The target is a Ner winged helix-turn-helix DNA-binding domain-containing protein from Rhodobacterales, with the sequence: MQKEVALRENLKYRLRLLGHSFSSIAAELKINTGAVSNCCSGVIKSKRIQGAIAAKLGEDPAAIWPSRYADHPDQSQHENLQKEVQNNKAPGVP

The starting design is a 94-residue, three-helix minibinder: LKRYIRRMPRVLEAIVKILSEMADNPDEDPKLRRRTKRRILRYLRRSYRIWKRLKKAAKGKSKLSKEIANVIERIKSLIEYLEGSLEEEEAAAN

Modelled complex:
């Protein structure tokens, strides 16, 4: 979380030097500005938003966020957790 | 109790993945997307109340209190994201 916030501020600064902002990128994607900011800080991890930011910076999104583009060794476990949330399982029930 | 506290970060990561996939596919089944977002929001709002009580119970136990505070902040950030996302979708649907 703290490392991701520091990255967000660095990305925000780099974008500003190029005449871009989270707001201008959000407008291009037709999403709220909070989604762009939350994607930079890791609240969400949208490949669409990450690609848009990387394109403005002239970089590969995997270079900016390597852990978000690494292999998915827990994909089967992640899928099971997604099903539990979608099936309205009560939080924290043993 | 400690297993419940350690499990929540995995649940939150699954929620992040679900929301990120929705952001990556903005034109897919908007009714199902909104319904899923509302289900997740209800789950997170209930979780937020539970975790706030857990933080009060952990007062004076610095390491545990920090872990609980991190979870609370992640929950709050996701709630704020979902509230903004749903507000925008509800306005567009009218």
């Amino acid at each position: 979380m703290q490392k991701e916030v520091a990255l967000r501020e660095n990305l925000k600064y780099r974008l500003r030097l190029l005449g871009h902002s989270f707001s201008s990128i959000a407008a291009e994607l037709k999403i709220n500005t909070g989604a762009v900011s939350n994607c930079c800080s890791g609240v969400i991890k949208s490949k669409r938003i990450q690609g848009a930011i990387a394109a403005k910076l002239g970089e590969d999104p995997a270079a900016i966020w390597p852990s978000r583009y690494a292999d998915h060794p827990d994909q089967s476990q992640h899928e099971n957790l997604q099903k539990e949330v979608q099936n309205n399982k009560a939080p924290g029930v043993p | 109790l400690k297993r419940y506290i350690r499990r929540m970060p995995r649940v939150l990561e699954a929620i992040v993945k679900i929301l990120s996939e929705m952001a990556d596919n903005p034109d897919e089944d908007p009714k199902l997307r909104r319904r899923t977002k509302r289900r997740i929001l209800r789950y997170l709002r209930r979780s937020y109340r539970i975790w706030k009580r857990l933080k009060k119970a952990a007062k004076g136990k610095s390491k545990l209190s920090k872990e609980i505070a991190n979870v609370i902040e992640r929950i709050k950030s996701l709630i704020e994201y979902l509230e903004g996302s749903l507000e925008e979708e509800e306005a567009a649907a009218n």

The site spans the target's Asn32 and Ala35, its Val43–Lys45 loop, the residues through Arg48, and a later helix and tail running from His78 to Gly92. All structures and binding outcomes here are computed, and none has been measured. Each mutant is made from, and compared with, the best design so far, called the reference.

## Mutant 1: positions 14 and 18

Mutating alanine 14 to asparagine and isoleucine 18 to alanine, both in helix 1, leaves the ranking essentially unchanged. Position 14 still rests on the target's Leu81, while the shortened position 18 trades target Gln82 for Leu81. This patch appears tolerant, and the starting design remains the reference.

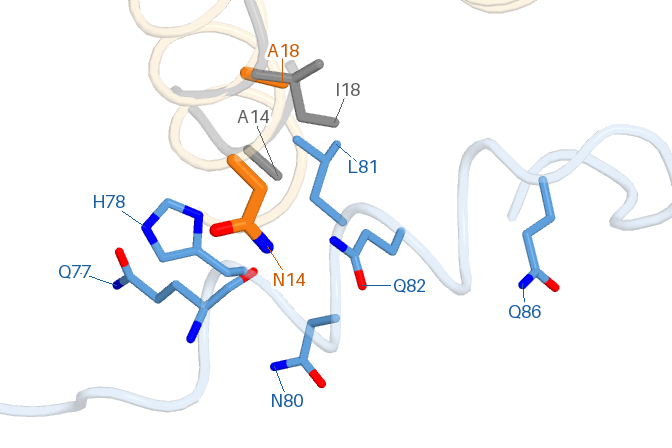
Alanine 14 to asparagine and isoleucine 18 to alanine near target Leu81 and Gln82, with old side chains gray, new ones orange and target residues blue. Only one of the repeated predictions is pictured each time, with dashes for its possible hydrogen bonds; the text follows the consensus of the predictions, so the two can differ.

## Mutant 2: positions 16 and 78

Valine 16 to leucine (helix 1) with leucine 78 to tyrosine (helix 3) is predicted to weaken binding. The original side chains grip one target loop, position 16 at Ile44 and Lys45 and position 78 at Val43. The mutant has no reliable placement; either larger residue may crowd the loop.

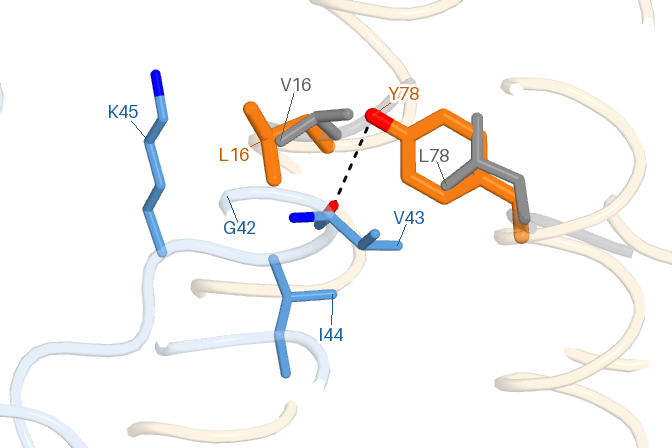
Valine 16 to leucine and leucine 78 to tyrosine around target Val43, Ile44 and Lys45.

## Mutant 3: position 20

Serine 20 to tyrosine, in helix 1, underperforms in silico. The serine lies against target Lys45 and hydrogen-bonds to its backbone. With tyrosine the binding mode becomes uncertain, plausibly because a ring cannot fit where a small hydroxyl approaches the main chain.

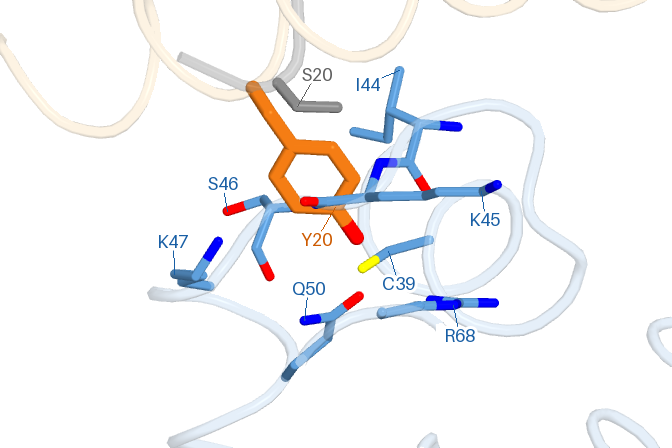
Serine 20 to tyrosine, laid onto the earlier design's pose, near target Lys45 and Ser46.

## Mutant 4: positions 17 and 24

Lysine 17 to glutamate and aspartate 24 to tyrosine, both in helix 1, together rank lower. The lysine touches target His78, and the aspartate hydrogen-bonds to target Ser46 and the backbone of Lys47 and Arg48. No dependable complex emerges. Losing a carboxylate suited to backbone amides is a likely cause, although the charge reversal at 17 may contribute.

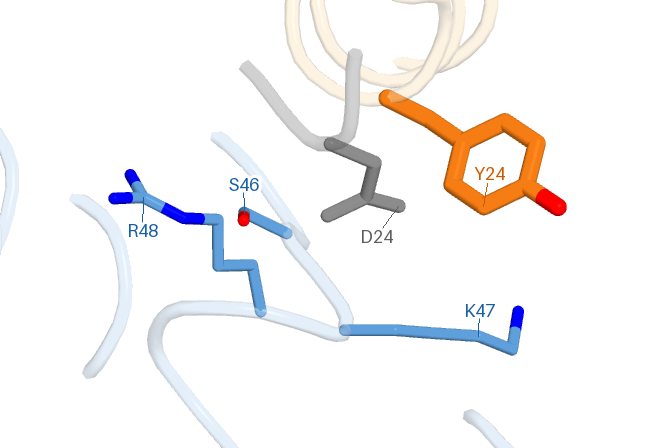
Aspartate 24 to tyrosine, laid onto the earlier design's pose, beside target Ser46, Lys47 and Arg48.

## Mutant 5: positions 13 and 20

Glutamate 13 to valine with serine 20 to glutamine, again in helix 1, is computed to be unfavorable. The glutamate has no persistent target contact in this reference, and the mutant cannot be placed with confidence. Suspicion therefore falls on position 20, where glutamine may be too long to reproduce serine's backbone bond.

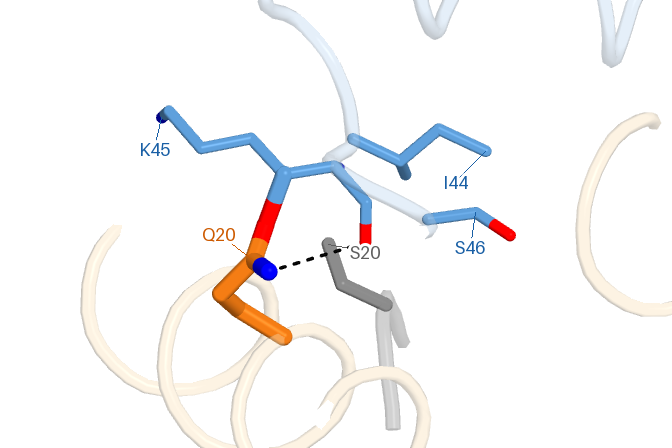
Serine 20 to glutamine beside target Ile44, Lys45 and Ser46.

## Mutant 6: position 85

Serine 85 to glutamate, in helix 3, is predicted to strengthen binding. Serine only grazes target Asn32, whereas the longer glutamate hydrogen-bonds to it, and the binder's Glu88 gives up its own bond there. Position 85 may offer the amide a better-placed acceptor. This mutant becomes the reference.

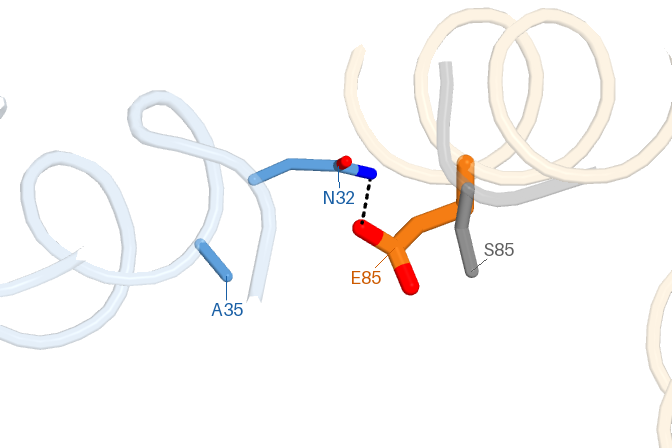
Serine 85 to glutamate near target Asn32 and Ala35.

## Mutant 7: positions 19 and 74

Leucine 19 to glycine (helix 1) with arginine 74 to tyrosine (helix 3) ranks far lower. The leucine brushes target Ile44 and the arginine rests on target Met1, while the mutant yields no trustworthy pose. These modest contacts hardly explain the drop, though glycine could destabilize the binder's helix.

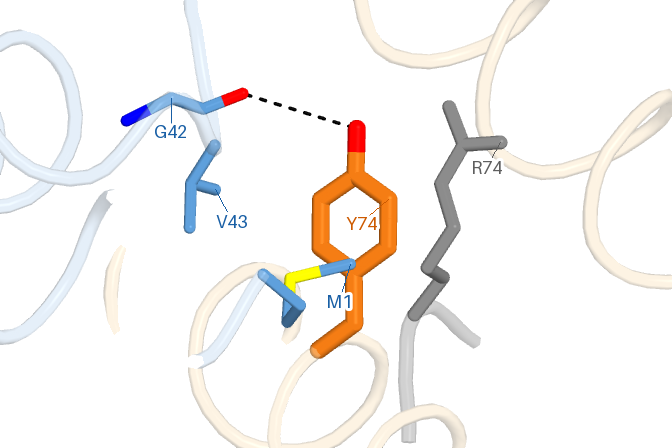
Arginine 74 to tyrosine near target Met1 and Val43.

## Mutant 8: position 23

Alanine 23 to valine, late in helix 1, outperforms the reference in silico. Alanine merely skims target Ile44, Ser46, Arg48 and Ile49. Valine sits against Ser46 and Ile49, and its backbone hydrogen-bonds to Arg48. The two extra methyl groups seem to fill a partly hydrophobic hollow, and the mutation is carried forward.

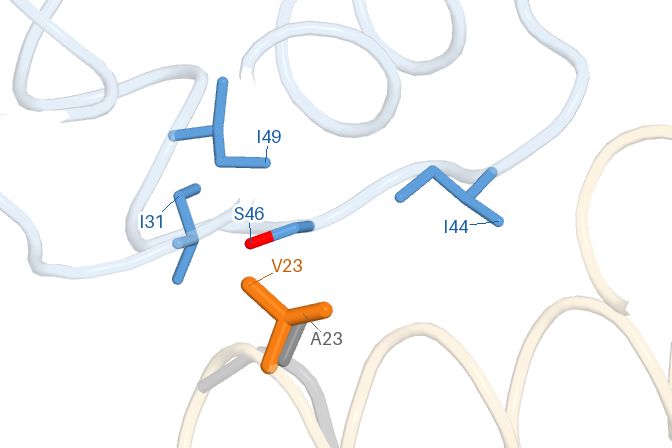
Alanine 23 to valine among target Ile31, Ile44, Ser46 and Ile49.

## Mutant 9: positions 20 and 22

Serine 20 to threonine with methionine 22 to isoleucine, in helix 1, is computed to be unfavorable. Position 22 makes no lasting target contact in either form. Threonine touches target Ser46 but lacks serine's bond to the Lys45 backbone. The binder's Val23 and Asp24 stop packing against Ser46, and its Glu13 loses a salt bridge that the reference makes to Lys45. Even one added methyl may displace the helix, although the isoleucine could share responsibility.

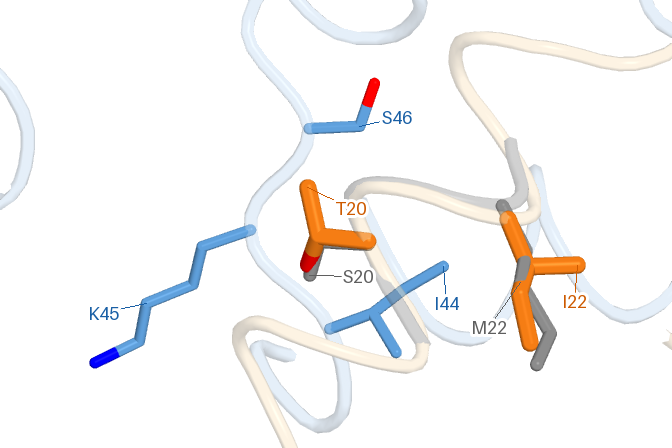
Serine 20 to threonine and methionine 22 to isoleucine near target Lys45 and Ser46, with the old binder laid onto the new pose.

## Mutant 10: position 88

Glutamate 88 to alanine, in helix 3, is computed to be neutral and is not kept. The glutamate leans on target Asn32, which alanine scarcely reaches. With the binder's Glu85 supplying the hydrogen bond, this contact appears dispensable.

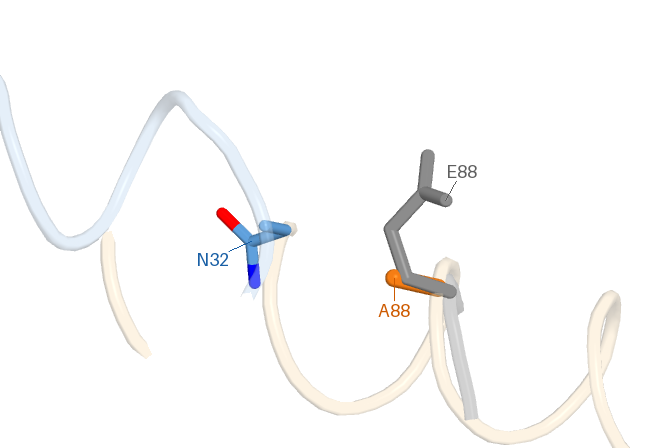
Glutamate 88 to alanine beside target Asn32.

## Mutant 11: position 81

Tyrosine 81 to glycine, in helix 3, is predicted to weaken binding. The ring covers target Ala35, Asn38 and Ile44, while glycine offers only a backbone hydrogen bond to Asn38. The binder's Ser77 also loses target Val43, and its Glu85 loses the Asn32 bond. New contacts from helix 1 apparently cannot replace the missing bulk.

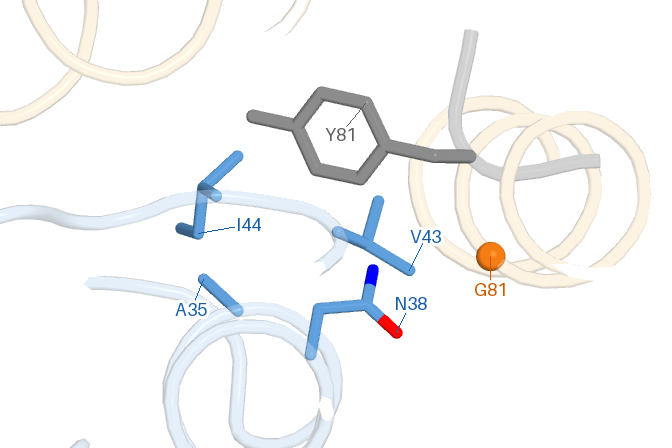
Tyrosine 81 to glycine facing target Ala35, Asn38 and Ile44.

## Mutant 12: positions 13 and 81

Glutamate 13 to aspartate (helix 1) with tyrosine 81 to methionine (helix 3) ranks higher. Aspartate forfeits the salt bridge to target Lys45 and only grazes His78. Methionine keeps target Asn38 and Ile44 and exchanges Ala35 for Val43, suggesting that a flexible nonpolar chain suits this loop.

Elsewhere, the binder's Tyr4, Val23 and Tyr43 gain contacts with target Gly92, Ile31 and Val85 respectively, while its Glu85 loses the Asn32 bond. Neither mutation can be credited alone, and both enter the reference.

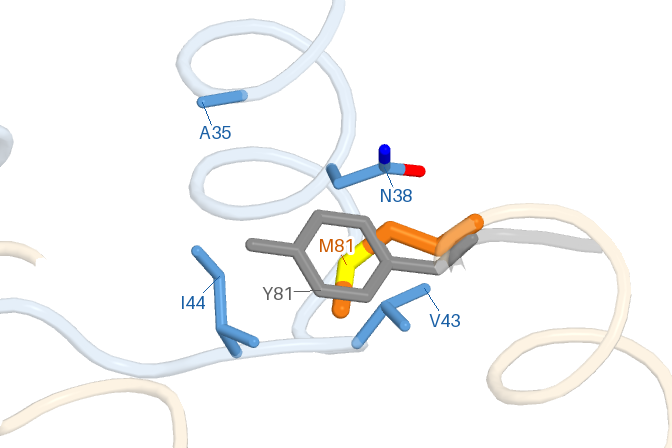
Tyrosine 81 to methionine among target Ala35, Asn38, Val43 and Ile44.

## Mutant 13: position 4

Tyrosine 4 to glutamine, early in helix 1, ranks level with the reference and is not adopted. Tyrosine lies along the target's tail from Pro91 to Pro94 and bonds to the backbone of Pro91 and Gly92. Glutamine retains only Val93, so these tail contacts seem to contribute little.

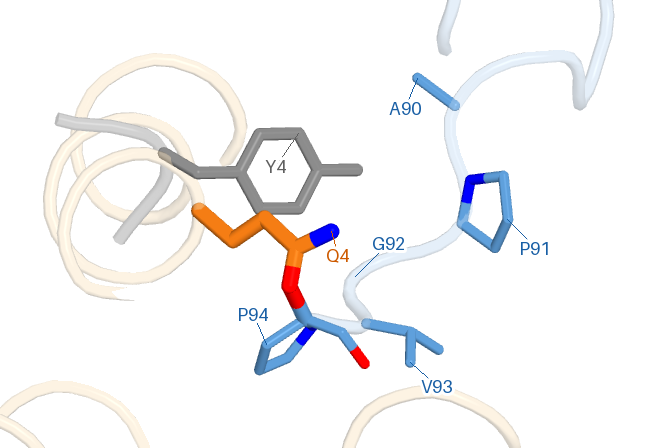
Tyrosine 4 to glutamine along target Pro91 to Pro94.

## Mutant 14: position 43

Tyrosine 43 to phenylalanine, in helix 2, makes no appreciable difference in silico, and the reference stands. Tyrosine meets target Val85, Lys89 and Pro91, but phenylalanine holds no consistent contact, and the binder's Tyr4 releases Pro91 and Gly92. Again the tail appears to matter little.

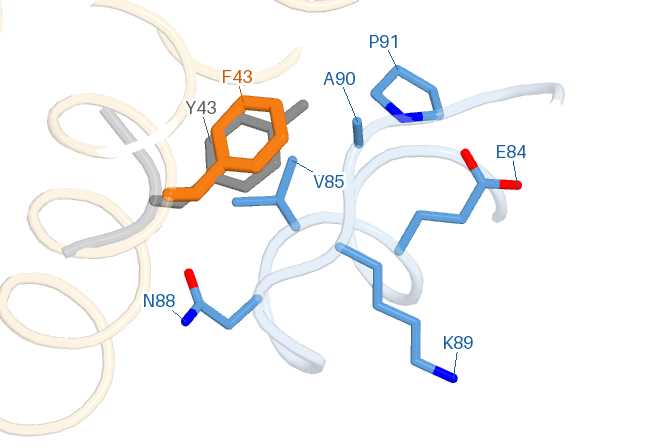
Tyrosine 43 to phenylalanine near target Val85, Lys89 and Pro91.

## Mutant 15: position 88

Glutamate 88 to aspartate is computed to be strongly unfavorable. In the present reference, the glutamate hydrogen-bonds to target Asn32 and Thr33, including the latter's backbone. Aspartate, one methylene shorter, sustains none of this, and the binder's Val23 also loses target Ile31. Alanine may have been tolerated earlier because the binder's Glu85 then held the Asn32 bond.

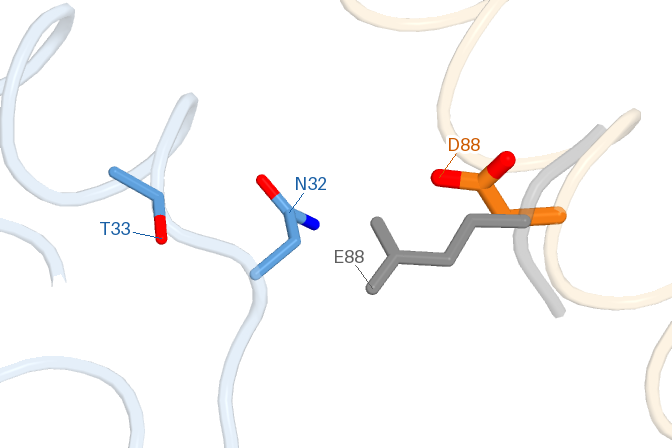
Glutamate 88 to aspartate near target Asn32 and Thr33.

## Mutant 16: positions 15 and 88

Isoleucine 15 to leucine (helix 1) with glutamate 88 to phenylalanine (helix 3) underperforms in silico. Leucine loses isoleucine's contact with target Val85. Phenylalanine spreads over target Lys30, Ile31 and Asn32 but cannot make glutamate's hydrogen bonds, and the binder's Val16 loses target Lys45. Either mutation could account for the decline.

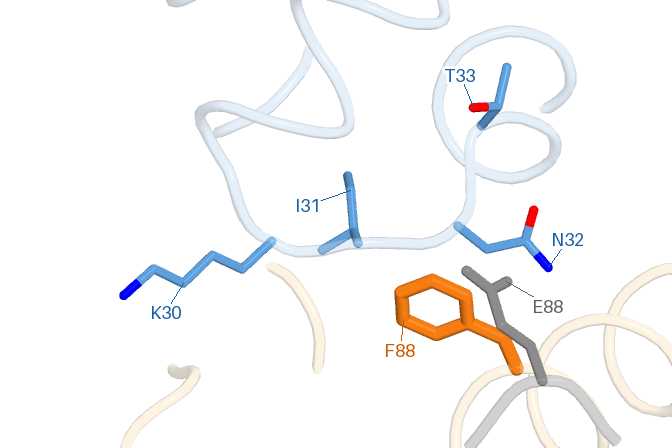
Glutamate 88 to phenylalanine beside target Lys30, Ile31, Asn32 and Thr33.

## What the target favors

The best design is mutant 12, which ranks far above the start and has a confidently predicted interface. It carries alanine 23 to valine, serine 85 to glutamate, glutamate 13 to aspartate and tyrosine 81 to methionine: LKRYIRRMPRVLDAIVKILSEMVDNPDEDPKLRRRTKRRILRYLRRSYRIWKRLKKAAKGKSKLSKEIANVIERIKSLIEMLEGELEEEEAAAN

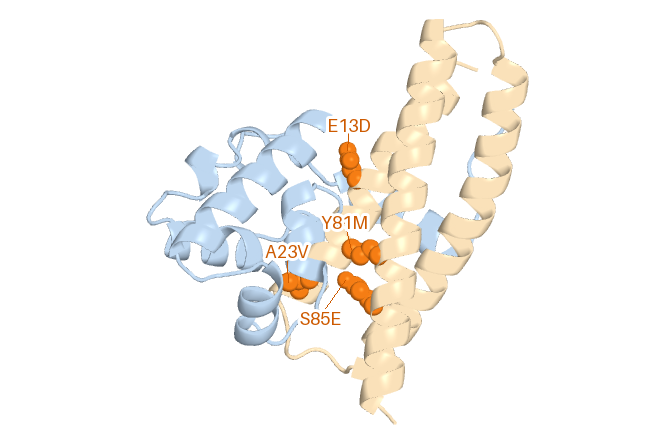
The final complex, with the target pale blue, the binder pale orange and side chains that differ from the start as orange spheres.

The predictions favor a close fit to the target from Val43 to Ile49. On the binder, this means serine at 20 for the backbone bond, a compact hydrophobic valine at 23, and substantial nonpolar bulk at 81, such as methionine. Val16, Asp24 and Leu78 also look worth preserving, although each is tested only alongside another mutation. The target's Asn32 and Thr33 favor acceptors with glutamate's reach at binder positions 85 and 88.

Binder positions 4, 14, 18 and 43 appear more forgiving. The predictions disfavor anything larger than serine at 20, glycine at 81 and possibly 19, and shortening Glu88 when it carries the hydrogen bonds to the target.